The target was a HipA N-terminal subdomain 1 domain-containing protein from Marinobacter. The site was a short helix, together with the loops around it and a neighbouring strand.

Target sequence: MKALVKMNRIVAGTLRRQGSKVTFEYDKDYLTLGQPALSKSLPLRPEPYESEGLPAYFSGLVSEGWLKRVQSREQRIDSDDDFALLVHNGGDLPGAITIELLDLS

The binder was an antibody Fv with this starting sequence: VH: EVQLVQSGAEVKKPGASVKVSCKASGYDFNTLNLHWVRQAPGQGLEWIGYINLILRETTYRRKFQGRVTMTADTSTSTVYMELSSLRSEDTAVYYCARLYGEPSRLSFEYWGQGTLVTVSS VL: DVQVTQSPSSLSASVGDRVTITCRSSQSVKKFRGLKGLSWYLHKPGKAPQLLIYEVSSRASGVPDRFSGSGSGTDFTLTISSLQPEDFATYYCQQYDNFRFTFGQGTKVEIK

The predicted pose of the binder on its target:
Amino acid sequence: MKALVKMNRIVAGTLRRQGSKVTFEYDKDYLTLGQPALSKSLPLRPEPYESEGLPAYFSGLVSEGWLKRVQSREQRIDSDDDFALLVHNGGDLPGAITIELLDLS
Amino acid sequence: EVQLVQSGAEVKKPGASVKVSCKASGYDFNTLNLHWVRQAPGQGLEWIGYINLILRETTYRRKFQGRVTMTADTSTSTVYMELSSLRSEDTAVYYCARLYGEPSRLSFEYWGQGTLVTVSS
Amino acid sequence: DVQVTQSPSSLSASVGDRVTITCRSSQSVKKFRGLKGLSWYLHKPGKAPQLLIYEVSSRASGVPDRFSGSGSGTDFTLTISSLQPEDFATYYCQQYDNFRFTFGQGTKVEIK
């Protein structure tokens, strides 16, 4: 799965899952324009961030409680699949961040 | 708050070089993307180029390629623009500038006070 | 290279007048990563340029609502709905294209 991460409608980077590995990479144009980091835990750099599962910043954006249960049921997504829940609900996040699903593969 | 403070006015002869400084504060210098714009007397604004410290890249407008060099000194939070082989038409006020907003837009909000460079024989 | 042409080059107007300045680009203004790269500036002698409008129609912080921007494609307009004495200045449009920034030649607004 692949998704665009946007800050106030500006493309900030790409979030990708391949197997159990999740990567986040800042968009080069975002870096070229001198944009702010998404979080203190994700400083600006050209190299991708790699982790098993979602990086902590993105994990904190996943819905909880009753809303998570509704999303899981309606979308037929495992309630433990935080990556899928995030990218399918990326338009409904609080604050300035949106996540737009691009590719299911 | 972001502040951009430039070096003072300079008088140069044709064929010489000039090095204008821009000290940035209120901003993480390691993320600096700083642009230069000039205005010759009786003329409009003209974009020169920028330096980006994250990517360690410079980009120059074609007409300045080969005559302009931008560098940075992280210890003093200062960017320099050097223009060589000066001609009388290089007489201008030179501004350093930074893009508007967080995240930045494609527009300039933060400007230095300007540096007058006069090229005369 | 992108060429940006403003019209008129100068104009005279009275306080309270509606003023319209146009900007025409040799290339269409395209969205770049969700951003529209067309801006307007006010510039007075001895001062740094002041951003008025970004992304075609958005007013910068602190800019009065008498300033508005519009347009699409290659044709753009800055409108001052009721000219004030402090609005006597030169106005510039600016286009972003492919990591390059191009200013129009300017429009001088003089008080009649």
């Amino acid at each position: 799965m692949k998704a665009l991460v946007k800050m106030n409608r500006i493309v900030a980077g790409t979030l990708r899952r391949q197997g159990s590995k999740v990567t986040f990479e800042y968009d080069k144009d975002y870096l070229t324009l001198g944009q702010p980091a998404l979080s203190k835990s994700l400083p600006l750099r050209p190299e991708p961030y790699e982790s098993e599962g979602l990086p902590a910043y993105f994990s904190g954006l996943v819905s909880e409680g009753w809303l998570k249960r509704v999303q899981s049921r309606e979308q037929r997504i495992d309630s433990d699949d935080d990556f899928a829940l995030l990218v399918h609900n990326g338009g409904d996040l609080p604050g300035a961040i949106t996540i737009e699903l691009l590719d299911l593969s | 708050e972001v502040q951009l403070v430039q070096s003072g006015a300079e008088v140069k002869k044709p064929g010489a070089s000039v090095k204008v400084s821009c000290k940035a504060s209120g901003y993480d210098f390691n993320t600096l993307n700083l642009h230069w714009v000039r205005q010759a007397p009786g003329q409009g604004l003209e974009w020169i180029g920028y330096i980006n410290l994250i990517l360690r890249e410079t980009t120059y407008r074609r007409k300045f390629q080969g005559r302009v060099t931008m560098t940075a000194d992280t210890s003093t939070s200062t960017v320099y623009m050097e223009l060589s082989s000066l001609r009388s038409e290089d007489t201008a006020v030179y501004y350093c500038a930074r893009l508007y907003g967080e995240p930045s837009r494609l527009s300039f909000e933060y400007w230095g006070q300007g540096t007058l460079v006069t090229v005369s024989s | 290279d992108v060429q940006v042409t403003q019209s008129p080059s100068s104009l005279s107007a009275s306080v309270g007048d509606r003023v319209t300045i146009t900007c025409r680009s040799s290339q269409s203004v395209k969205k770049f990563r969700g951003l529209k790269g067309l801006s307007w500036y006010l510039h007075k002698p001895g001062k740094a340029p002041q951003l008025l409008i970004y992304e075609v129609s958005s007013r910068a912080s602190g800019v009065p609502d008498r300033f508005s921007g519009s347009g699409s494609g290659t044709d753009f307009t800055l409108t001052i709905s009721s000219l004030q004495p402090e609005d006597f200045a030169t106005y510039y449009c600016q286009q972003y294209d492919n990591f390059r920034f191009t200013f129009g030649q300017g429009t001088k607004v003089e008080i009649k």

All structures and effects on binding were computed, and none was tested experimentally. Binder residues carry H: (heavy chain) or L: (light chain), while target residues have no prefix. Numbering runs sequentially along each chain rather than by an antibody scheme. Each step was compared with the current lead, initially the starting design.

Step 1 was H:Y27R + L:F32I. H:Y27 had no stable contact with the target, while L:F32 lay against D29 and L33. Against the current lead, predicted binding was a tie, and neither edit was kept. H:R27 found no partner and L:I32 only grazed D29. Elsewhere, H:L55 reached P46 and H:I54 left L31. The ring's contacts seemed dispensable in this setting.

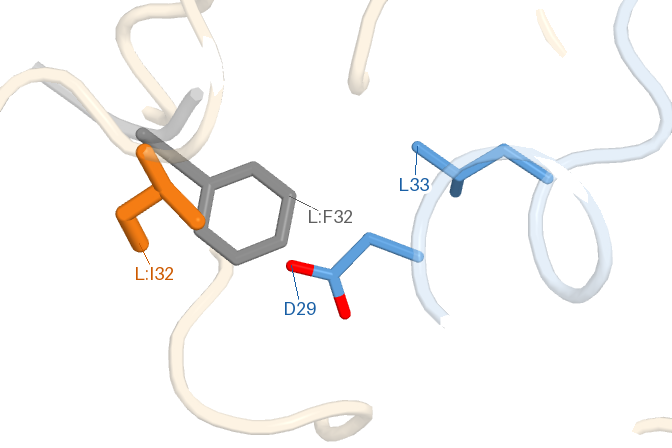
L:F32I beside D29 and L33, with the old side chain in gray, the new one in orange and target residues in blue. The close-ups each come from a single predicted structure, whose polar contacts are dashed; the text counts only contacts that most of the models share.

Step 2, L:F99H, replaced a ring resting on D29 and T32. Binding was predicted to hold, and the lead was unchanged. The histidine formed a hydrogen bond to D29, which may have offset the packing it gave up.

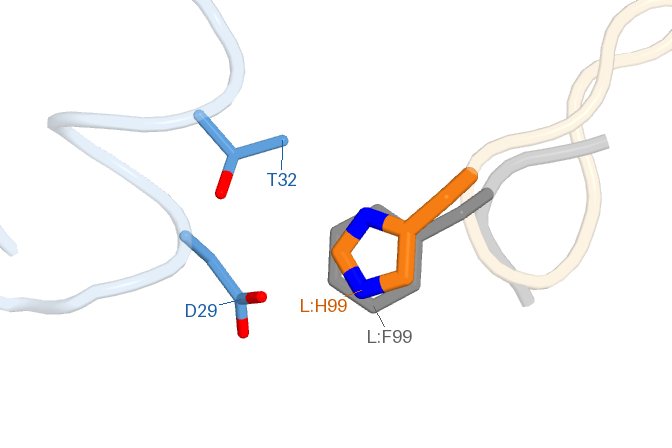
L:F99H with target residues D29 and T32.

Step 3 was H:L106Y, at a CDR-H3 leucine that touched L33. The variant was predicted to bind less tightly than the current lead and was dropped. The tyrosine could not be placed reliably, so no contacts were available to explain the loss.

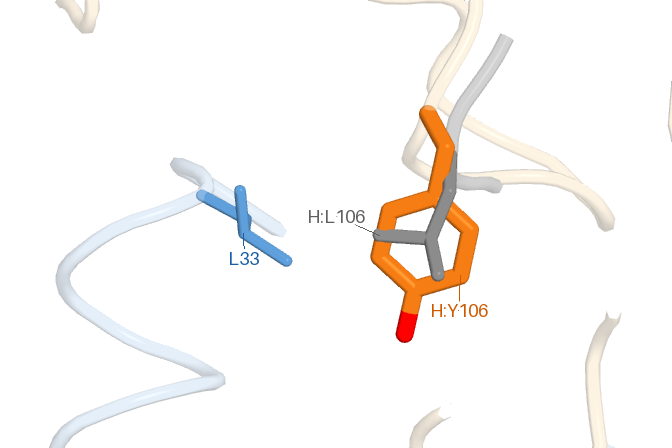
H:L106Y next to target residue L33.

Step 4, H:N33V, changed a CDR-H1 asparagine that hydrogen-bonded to the T32 backbone and touched L33. Modeling suggested that the binder gained affinity, and the variant became the current lead. The valine sat against T32. An amide must shed water to enter an interface, so a compact nonpolar group may have suited this end of the helix better, even without the hydrogen bond.

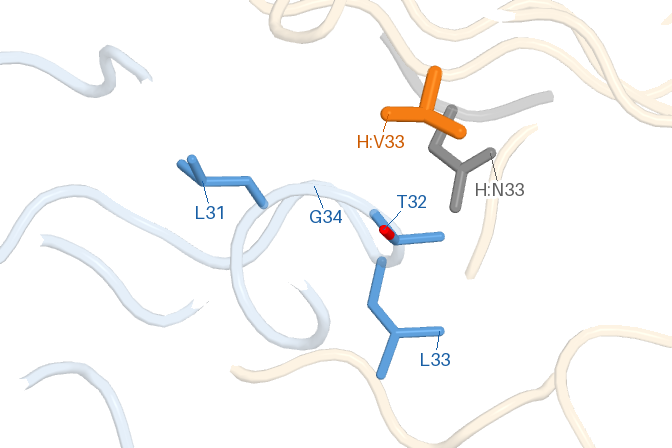
H:N33V with target residues L31, T32, L33 and G34.

Step 5 was H:V33N + H:L106F. The valine rested on T32, and the leucine now only brushed L33. Interaction with the target was predicted to be strongly disfavoured, and the lead stood. Neither new side chain had a dependable position. Undoing step 4 presumably cost something, and the ring at H:106 may have added to that, given the result with tyrosine.

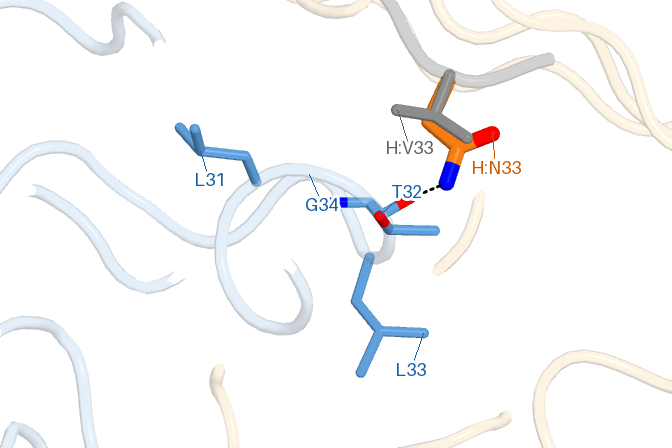
H:V33N alongside target residues L31 to G34.

Step 6 was H:T31L + H:I54L. H:T31 touched L44, and H:I54 spanned L31, L44 and R45. The predicted advantage in binding went to the current lead. H:L31 still met L44, but H:L54 kept only the target's L31. Isoleucine branches closer to the backbone than leucine and may have fitted this surface better, although the edits were not tried separately.

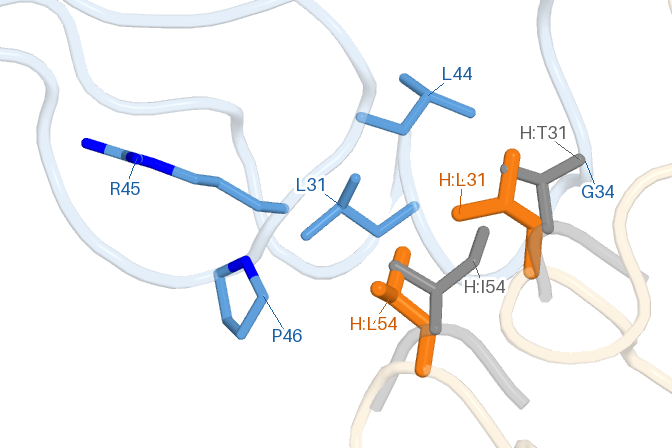
H:T31L + H:I54L among target residues L31, G34, L44, R45 and P46.

Step 7, H:L55H, altered a CDR-H2 leucine lying against K28 and L31. Predicted binding worsened sharply, and the leucine stayed. The histidine touched L31 and T32 and hydrogen-bonded to T32, but did not reach K28. The new bond probably could not repay the cost of putting a polar ring on a largely nonpolar patch.

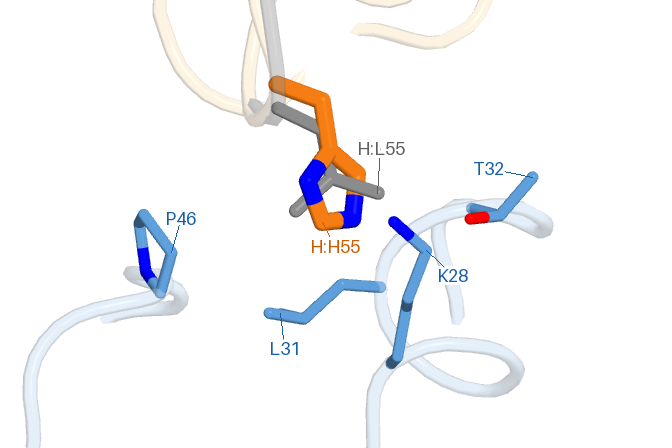
H:L55H with target residues K28, L31, T32 and P46.

Step 8 was H:P103L, at a proline in contact with N8 and I10. The variant was expected to bind about as tightly as the current lead and was not adopted. The leucine made no lasting contact, which suggested that the proline's packing had contributed little.

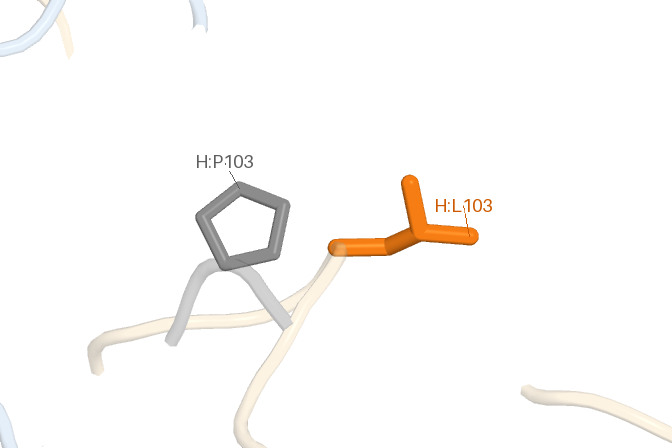
H:P103L, with the old binder laid onto the new pose and no target residue near enough to draw.

Step 9, H:G101F + H:R105M, changed two CDR-H3 residues that had no consistent contact with the target. Modeling indicated a gain in affinity, and both edits entered the current lead. H:F101 lay on P36, and H:M105 settled against I10, L33 and Q35. H:E102 picked up N8 as H:P103 left it, and H:Y50 lost T32. Covering more nonpolar surface was the likely benefit, though neither edit could be credited alone.

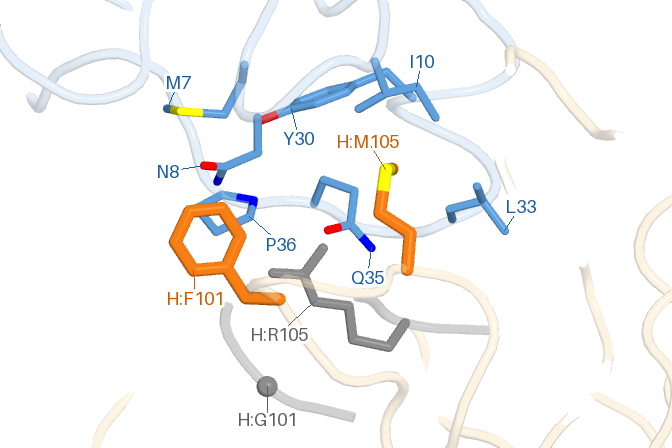
H:G101F + H:R105M amid target residues including I10, L33, Q35 and P36.

Step 10 was L:R33M. This CDR-L1 arginine formed salt bridges with D27 and D29 and also leaned on D29. Interaction was predicted to be favoured, and the variant became the current lead. The methionine lay across I10, V11 and D29. H:Y27 gained a hydrogen bond to the G34 backbone, the H:Y100 backbone bonded to Q35, and H:E102 reached I10, while H:L99 left L33. Salt bridges exposed to water often yield little, so nonpolar contact with the strand, along with these shifts, may have been worth more.

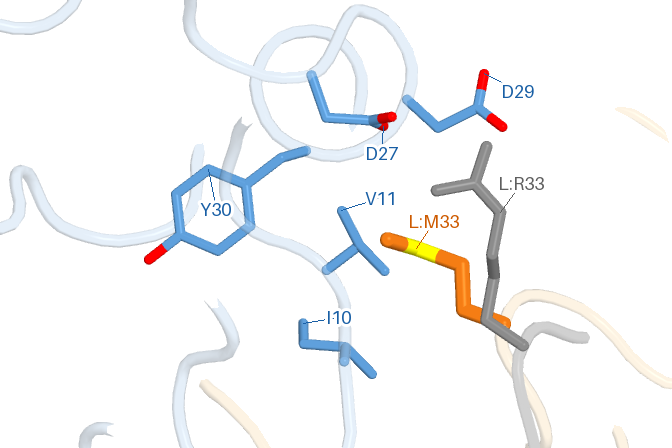
L:R33M with target residues I10, V11, D27, D29 and Y30.

Step 11, H:N52F, replaced an asparagine that hydrogen-bonded to the backbone of L31 and T32. In predicted binding, the current lead kept a large advantage. The phenylalanine's placement was uncertain, but its side chain cannot make those bonds, and losing that hold on the end of the helix was a plausible cause.

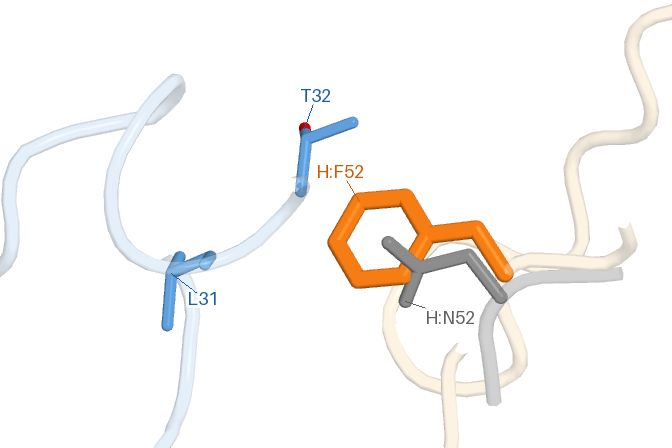
H:N52F beside target residues L31 and T32.

Step 12 was H:V33Y + H:M105Y. The valine skimmed L31 through G34, and the methionine contacted I10, L33 and Q35. Computed binding worsened greatly, and both edits were discarded. H:Y33 pressed on T32, L33 and G34, while H:Y105 kept I10 and Q35 but missed L33. H:F101 traded Q35 for M7, H:Y27 lost its bond to G34, and H:L55 left P46. One or both bulky rings may have pushed neighbouring residues out of position.

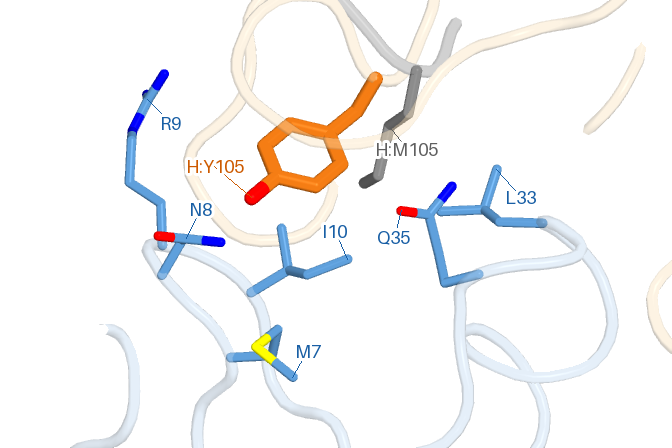
H:M105Y with target residues M7, N8, R9, I10, L33 and Q35.

Step 13 was H:Y100I + L:M33V. The tyrosine's backbone bonded to Q35, and the methionine covered I10, V11 and D29. The variant was predicted to bind far less tightly than the current lead and was set aside. H:I100 had no stable contact, and L:V33 reached only I10. The bond from H:Y27 to G34 and the contact of H:F101 with Q35 also went. Valine's shorter reach, a looser hold around Q35, or both could have been responsible.

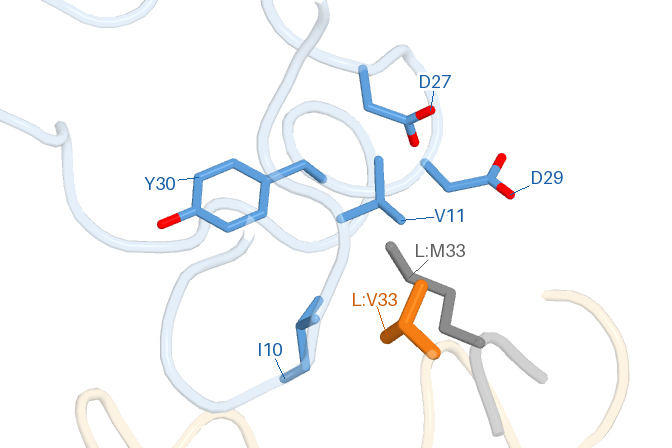
L:M33V near target residues I10, V11, D27, D29 and Y30.

Step 14, H:L55D, changed the leucine that by then sat against L31, T32 and P46. Modeling suggested that the binder lost much of its affinity, so the lead stood. The aspartate only grazed P46. H:N52 lost both backbone bonds and H:L106 left L33, although H:V33 settled on T32 and H:L99 on L33. Taken with step 7, this suggested that the patch tolerated polar side chains poorly.

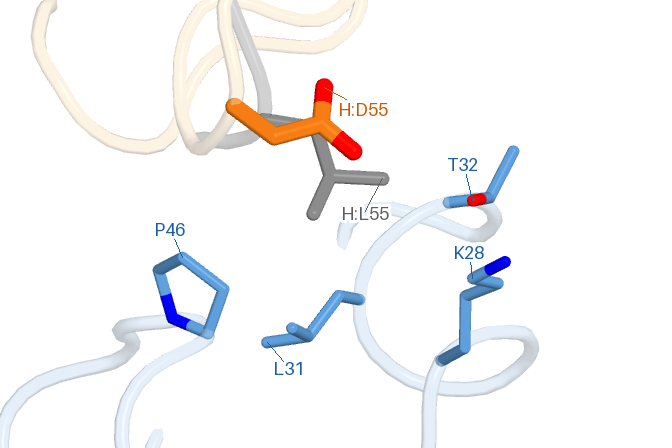
H:L55D beside target residues K28, L31, T32 and P46.

Step 15 was H:Y100H, at the residue whose backbone bonded to Q35. Interaction was predicted to be essentially unaffected, and the tyrosine was retained. The histidine preserved the bond, though L:M33 lost V11 and L:L35 lost I10. A main-chain bond need not depend on one particular side chain, which probably explained why another ring could stand in.

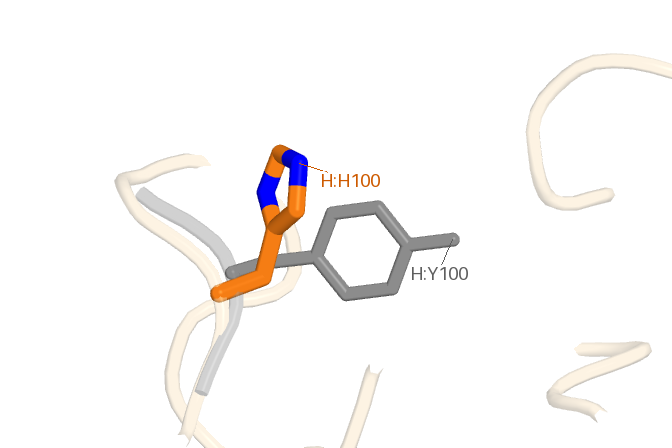
H:Y100H, with no target residue close enough to draw.

Step 16 was H:I54A + L:E55W. The isoleucine touched L31 and L44, and the glutamate formed a salt bridge with R9. The predicted advantage in binding lay heavily with the current lead. H:A54 only brushed L44 and P46, and L:W55 scarcely met R9. The backbone bonds from H:Y100 and H:E102 to Q35 disappeared, as did the contact of H:E102 with I10. Lost nonpolar bulk and the lost charge pair were both plausible causes.

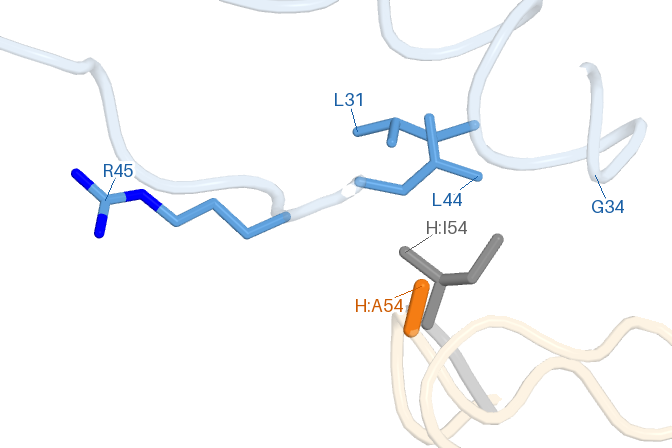
H:I54A with target residues L31, G34, L44 and R45.

Step 17 was H:V33N + H:L55H. The valine lightly touched L31 through G34, and the leucine rested on L31, T32 and P46. Predicted binding fell steeply, and neither edit was kept. The new side chains could not be located with confidence, but the result agreed with steps 4 and 7, where the nonpolar residue had ranked higher at each position.

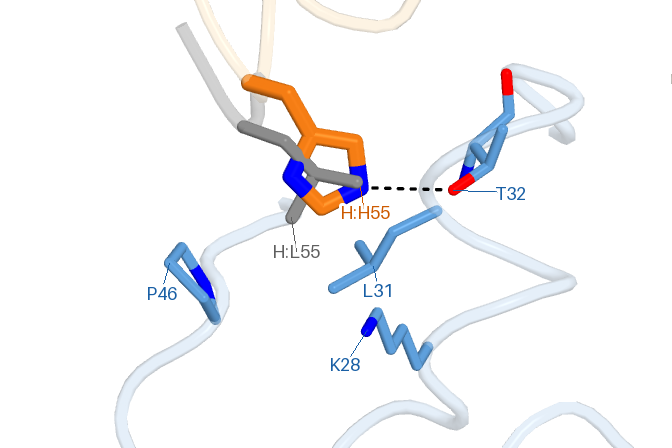
H:L55H near target residues K28, L31, T32 and P46.

Step 18, H:V33S + L:E55Q, replaced the valine bordering L31 through G34 and the glutamate paired with R9. The variant was expected to bind much less tightly than the current lead and was dropped. H:S33 hydrogen-bonded to the T32 backbone, while L:Q55 had no lasting partner. H:Y27 lost its bond to G34, H:Y100 lost its bond to Q35, and H:L55 left P46. The serine may have shared the drawback of asparagine at H:33, but its effect could not be separated from that of the missing salt bridge.

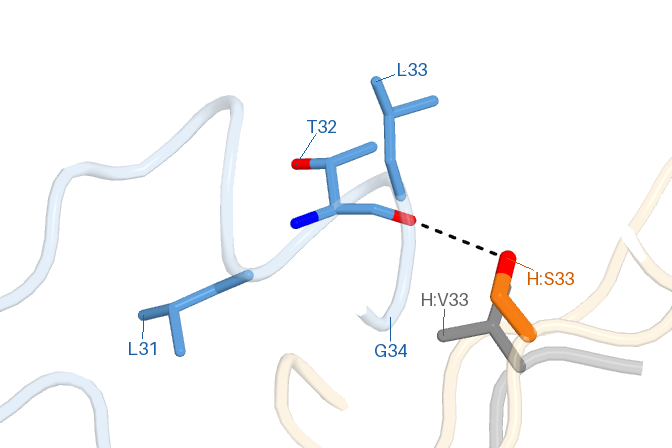
H:V33S with target residues L31, T32, L33 and G34.

The best design overall was the lead from step 10, carrying H:N33V + H:G101F + H:R105M + L:R33M. Its predicted binding was far better than that of the start, and its interface was modeled with moderate confidence.

Its sequence was: VH: EVQLVQSGAEVKKPGASVKVSCKASGYDFNTLVLHWVRQAPGQGLEWIGYINLILRETTYRRKFQGRVTMTADTSTSTVYMELSSLRSEDTAVYYCARLYFEPSMLSFEYWGQGTLVTVSS VL: DVQVTQSPSSLSASVGDRVTITCRSSQSVKKFMGLKGLSWYLHKPGKAPQLLIYEVSSRASGVPDRFSGSGSGTDFTLTISSLQPEDFATYYCQQYDNFRFTFGQGTKVEIK

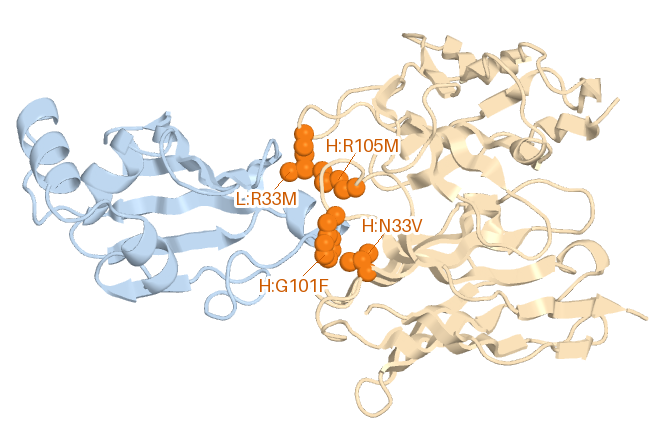
The whole final complex, with the target in pale blue, the binder in pale orange and side chains that differ from the start as orange spheres.

Overall, the predictions favoured well-sized nonpolar side chains around the target's helix and strand. They preferred valine at H:33 beside T32, leucine at H:55 against L31, and methionine at L:33 across I10 and V11. Phenylalanine at H:101 on P36 and methionine at H:105 between I10 and L33 were favoured as a pair. Isoleucine at H:54, bridging L31 and L44, also looked worth keeping, though it was only changed alongside other edits.

Among polar contacts, the predictions most clearly favoured asparagine at H:52, bonded to the backbone of L31 and T32. Support for glutamate at L:55 opposite R9, and for the hydrogen bonds to G34 and Q35, was less direct. H:100 and L:99 accepted histidine, and H:103 accepted leucine, with little predicted change.

The choices to avoid were polar or charged residues at H:55, a large nonpolar ring at H:52, asparagine at H:33 and aromatic rings at H:106. Paired edits also cast doubt on serine or tyrosine at H:33, tyrosine at H:105 and valine at L:33. At H:33, H:55 and L:33, a hydrogen bond or salt bridge was predicted to be a poor trade for a nonpolar side chain that fitted.